Tuning an antibody Fv against emfourin, swap by swap

The target is emfourin, a protealysin inhibitor from an unclassified Frankia: MRVELERSGGFAGLTLRAVLDTDQLPPDQARKTEAALNTIRWDDQPPSPKGADYYQYQLTVTDPTGRQRSTTLYEPQIPTTLRPLLHQLVARGQLSS

The starting antibody Fv is: VH: EVHLVESGGALVKPGGSLKLSCAASGFTFSWHFMSWVRQTPDKRLEWVATISAGGFNTYYPDSVKGQFTISRDNAKNTLYLQMSSLKSEDTAMYYCSILRNSDESYWGQGTSVTVSS VL: DVLMTQTPLSLPVSLGDQASISCKSSQSLLNSKGNNFLEWYLQKPGQSPKLLVYKASNRASGVPDRFSGSGSGTDFTLKISRVEAEDLGTYYCFQSLQFPEAFGGGTKLEIK

Binder residues are marked HC (heavy chain) or LC (light chain), unmarked residues belong to the target, and numbering runs sequentially along each chain. All structures and outcomes here are computed, not measured.

The site spans a loop around F11, another from P49 to Y54, strand residues R7, Y55 and Y57, and helical residues including E75, R83 and L86. At the start, HC W31 lies along the P49 loop, CDR-H2 meets the strands and helices, and the light chain touches F11 and A12. Each step is compared with the working design, the best so far.

Step 1 sets HC F56I + HC Y59D + LC S96K against the starting design, and predicted binding is a tie. The smaller isoleucine keeps the backbone hydrogen bond to E75 and still packs against R83 and L86, but loses H87. The aspartate gives up the tyrosine's hydrogen bond to Y55, and the lysine leaves F11 to graze G13. New contacts from HC N57 to R7 and HC N101 to D53 may offset these losses. The swaps are not kept.

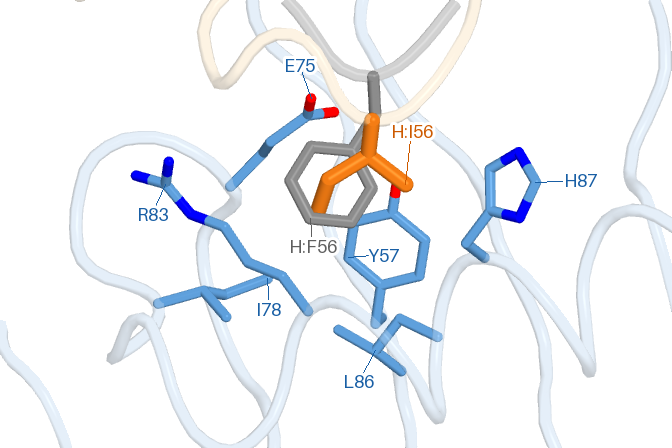
HC F56I beside E75, R83, L86 and H87, with the old side chain gray, the new one orange and target residues blue. In every panel, a dashed line is a polar contact in that particular model; only those that persist from model to model count as bonds in the text.

With HC L99R installed in step 2, the Fv is predicted to be a weaker binder. The leucine has no stable target contact, and the arginine variant cannot be placed reliably, so contacts do not explain the drop. Leucine stays.

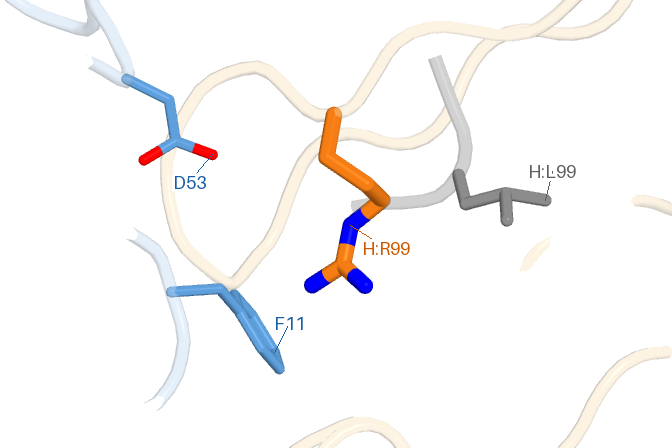
HC L99R, overlaid on the earlier pose, near F11 and D53.

With HC A53W in step 3, the modelled association deteriorates sharply. The alanine's methyl group rests against Y54, and the variant finds no convincing binding mode. A bulky indole probably does not fit so close to the target.

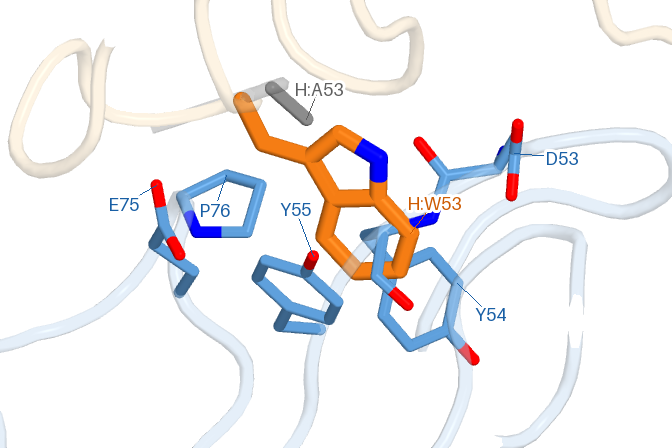
HC A53W, overlaid on the earlier pose, near Y54, Y55 and E75.

In step 4, HC W31Q + HC S52D + HC N57D looks like a long way backward for predicted binding. The swaps remove the ring lying along the P49 loop and replace hydrogen-bond partners of E75 with acids. No dependable complex emerges. Lost packing and repulsion from E75 are both plausible causes, but no single swap can be blamed.

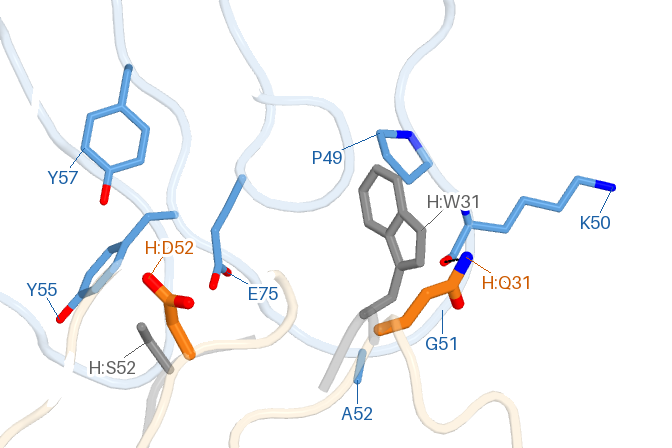
HC W31Q and HC S52D, with P49, A52, Y55 and E75.

In step 5, LC S96T keeps predicted binding steady. Serine packs against F11, whereas threonine only brushes F11 and A12. Meanwhile F11 gains HC F33 as a neighbor and loses HC R100. The extra methyl seems to buy nothing, and the working design is unchanged.

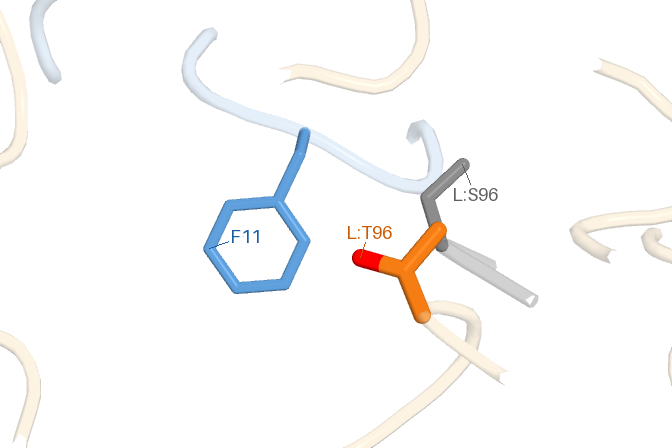
LC S96T next to F11.

In step 6, the computed fit of HC S52W is far worse than that of the working design. Serine sits against Y55 and hydrogen-bonds to E75, while the tryptophan variant has no trustworthy placement. The swap removes a hydroxyl and adds considerable bulk in what is probably a tight space.

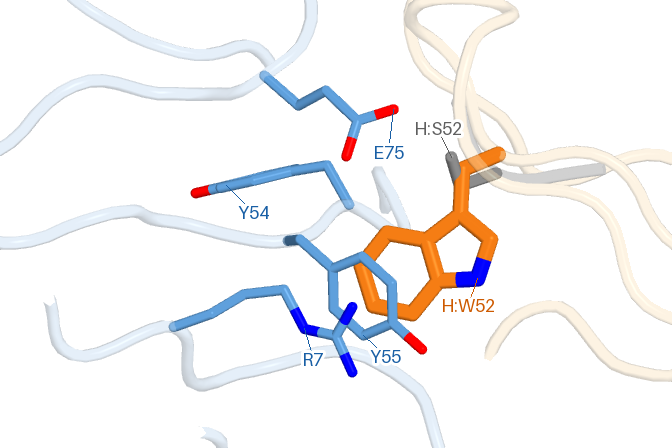
HC S52W, overlaid on the earlier pose, among R7, Y54, Y55 and E75.

Step 7 sets HC N57E against the working design, with a large predicted advantage to the variant. Asparagine hydrogen-bonds to R7, Y57 and E75. Glutamate lets go of E75, keeps the Y57 bond and Y55 packing, reaches V90 and forms a salt bridge with R7. HC R100 also pairs with D53, although HC W31 loses P76 and Q77.

Putting a negative charge beside R7 likely drives the gain. Aspartate here was part of a far worse variant in step 4, so either reach matters or its companion swaps did the damage. HC N57E joins the working design.

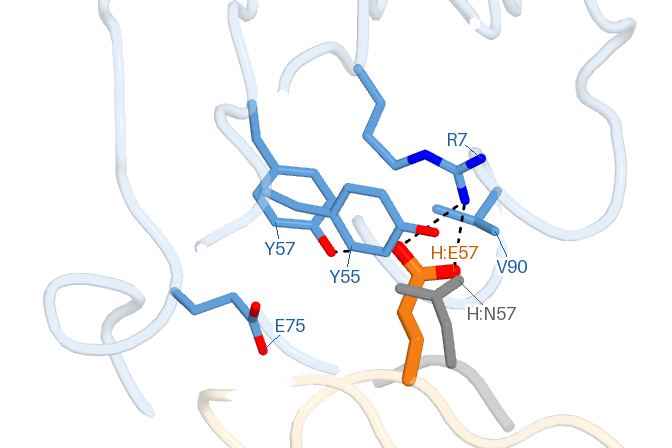
HC N57E with R7, Y55, Y57, E75 and V90.

With LC E101M installed in step 8, the model expects an inferior binder. Glutamate hardly reaches F11, whereas methionine packs against it, and LC F99 does too. These contacts do not account for the loss, a reminder that more packing need not mean a better design. Glutamate stays.

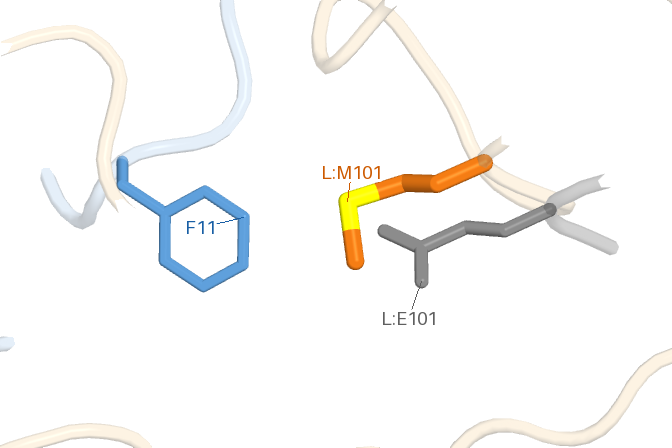
LC E101M next to F11.

With HC G54Q + HC L99R in step 9, the modelled association improves. Glutamine keeps the glycine's backbone hydrogen bond to E75 and adds side-chain packing on E75 and P76. Arginine lies against F11, which leucine only grazed. HC H32 gains a hydrogen bond to D53 and LC N31 one to the G13 backbone, while the HC R100 salt bridge disappears and HC F33 loses G10 and D53.

HC L99R alone fared worse in step 2, so either its effect depends on the surrounding residues or glutamine outweighs its cost. Both swaps are carried forward.

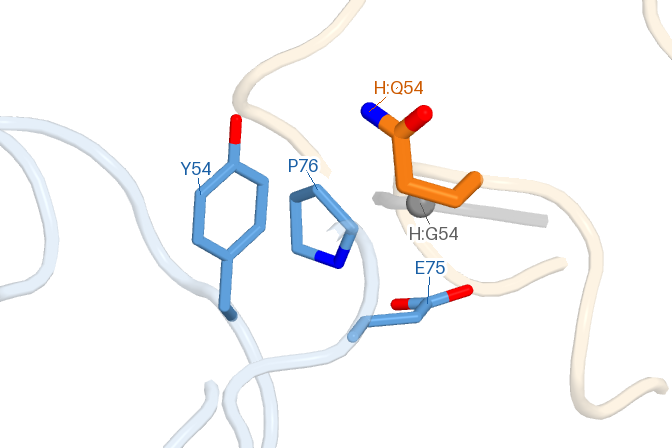
HC G54Q with Y54, E75 and P76.

In step 10, HC E57G + LC S96E looks like a severe setback for predicted binding. Glycine has no side chain to pair with R7, bond to Y57 or pack against Y55 and V90. The light-chain swap puts a charge where serine skimmed F11. The complex cannot be modelled with confidence. Given step 7, losing the heavy-chain glutamate is the likelier cause, though it is not isolated here.

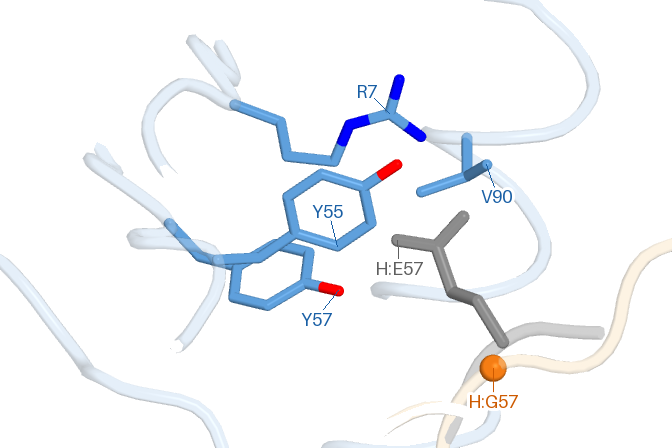
HC E57G, overlaid on the earlier pose, with R7, Y55, Y57 and V90.

In step 11, HC T50D lowers predicted binding. Threonine packs against F11, but aspartate holds no lasting target contact. HC Y59 also loses its packing on Y55, and LC F37 on A12. A carboxylate is costly to shield from water and probably makes a poor neighbor for the F11 ring, so threonine remains.

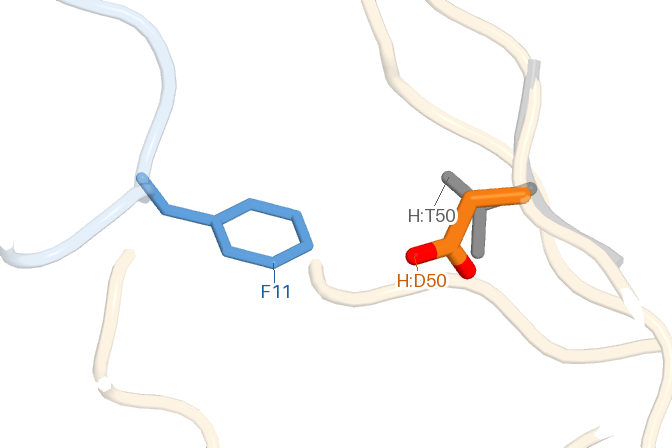
HC T50D next to F11.

In step 12, the computed fit of HC W31Y + HC D103G + LC S96I is better than that of the working design. Tyrosine preserves the tryptophan's packing on P49, G51 and A52 and its backbone hydrogen bond to D53, and it also touches Y54. HC position 103 has no stable target contact before or after, and isoleucine skims F11 just as serine did. Tyrosine makes the visible difference, but the others could act indirectly, so the credit stays with the set. All three are kept.

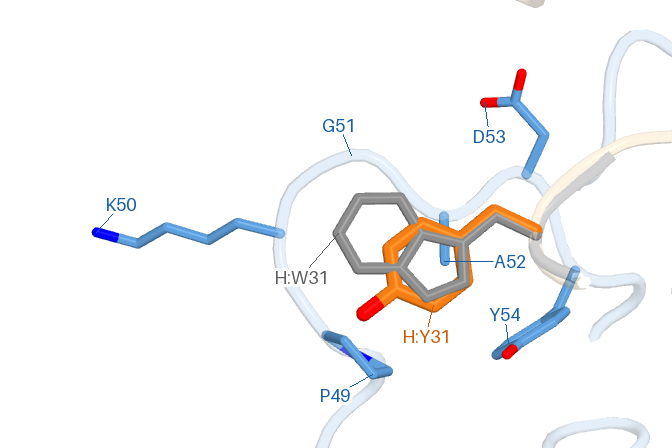
HC W31Y along P49, G51, A52, D53 and Y54.

Step 13 sets HC F56S + LC L97Y against the working design, and the predicted advantage goes to the working design. Phenylalanine lies among Y57, E75, I78, R83, L86 and H87. Serine adds a hydrogen bond to E75 but abandons the rest of that patch. On the light chain, tyrosine keeps the leucine's contact with L14 but loses G13, as do LC N31 and LC F37. The new polar contacts apparently cannot repay the packing lost in both places.

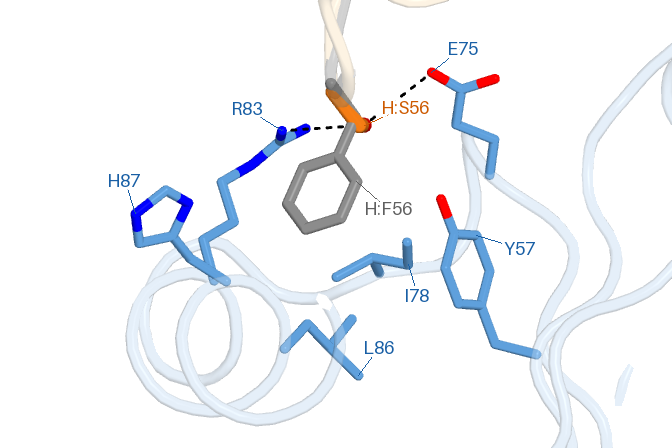
HC F56S with Y57, E75, I78, R83, L86 and H87.

With HC Y31A + LC F37W installed in step 14, the Fv is expected to bind less well. Alanine retains only A52, losing P49, G51, Y54 and the backbone bond to D53. Tryptophan, though larger than phenylalanine, keeps G13 and loses A12. Either loss could contribute, and neither swap is kept.

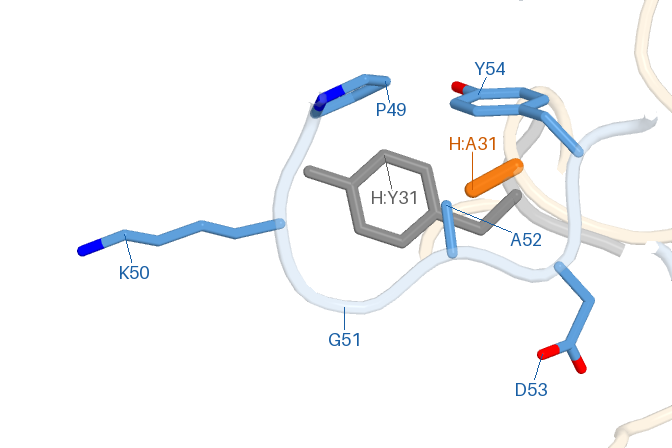
HC Y31A along P49, G51, A52, D53 and Y54.

With LC Q98L in step 15, the modelled association seems to hold. Glutamine packs against L14, while leucine only brushes L14 and L95. HC F33 and HC S52 gain packing as hydrogen bonds to D53 and E75 are lost elsewhere. Extra hydrophobicity here brings no evident benefit, so glutamine stays.

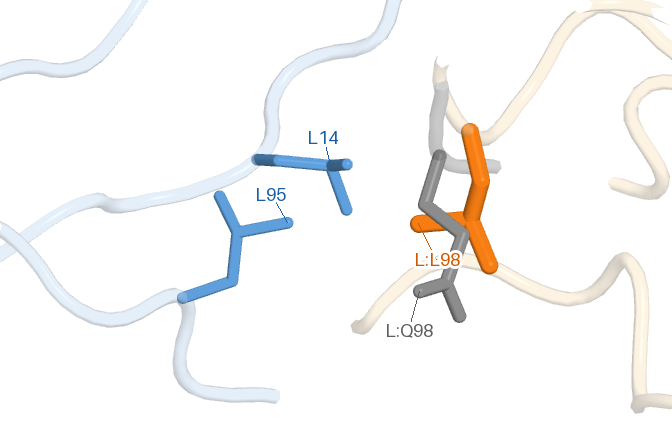
LC Q98L near L14 and L95.

In step 16, HC Y31W + HC Q54G + HC R99L looks like a move backward in predicted binding. Each swap restores a starting residue. Tryptophan lacks the Y54 contact, glycine gives up packing on E75 and P76, and HC A53 loses its backbone bond to E75. Leucine still packs against F11, as arginine did. The result supports the replaced residues as a group, without showing which matters most.

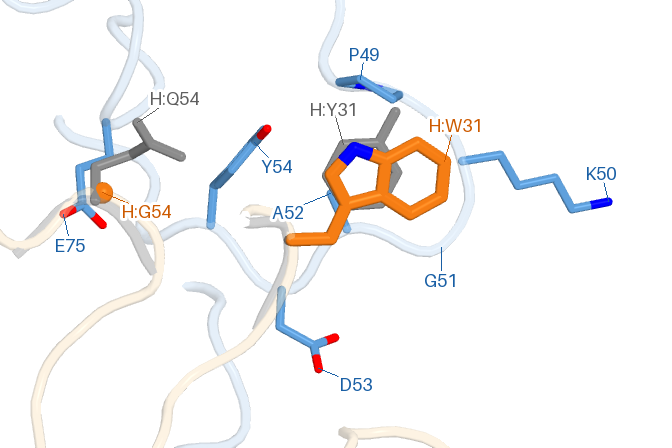
HC Y31W and HC Q54G, with P49, G51, A52, Y54 and E75.

The best design overall is the one from step 12, carrying HC W31Y + HC G54Q + HC N57E + HC L99R + HC D103G + LC S96I. Its interface is modelled with confidence, and it is predicted to bind far better than the start.

Its sequence is: VH: EVHLVESGGALVKPGGSLKLSCAASGFTFSYHFMSWVRQTPDKRLEWVATISAQGFETYYPDSVKGQFTISRDNAKNTLYLQMSSLKSEDTAMYYCSIRRNSGESYWGQGTSVTVSS VL: DVLMTQTPLSLPVSLGDQASISCKSSQSLLNSKGNNFLEWYLQKPGQSPKLLVYKASNRASGVPDRFSGSGSGTDFTLKISRVEAEDLGTYYCFQILQFPEAFGGGTKLEIK

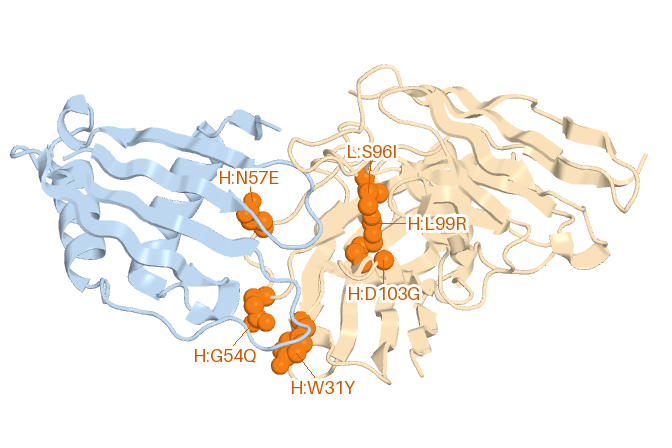
The final complex, with the target pale blue, the binder pale orange and side chains that differ from the start as orange spheres.

Against emfourin, the predictions favor an interface centered on CDR-H2. The clearest preference is glutamate at HC 57, paired with R7 and bonded to Y57. Small residues at HC 52 and 53 appear to let the loop approach E75, which takes hydrogen bonds from the serine and the loop's backbone. HC 56 seems to need a sizable hydrophobe against R83 and L86: phenylalanine covers most, though isoleucine is tolerated within a set of swaps.

The predictions also favor an aromatic ring at HC 31 along the P49 loop, and glutamine at HC 54 together with arginine at HC 99, although those residues were favored only in combinations. LC N31, LC F37 and LC L97 hold the loop around G13, while LC 96 and 98 tolerate some variation. The changes to avoid are tryptophan at HC 52 or 53, aspartate at HC 50 beside F11, methionine at LC 101, and probably any trimming of HC 31, 56 or 57 to a very small residue.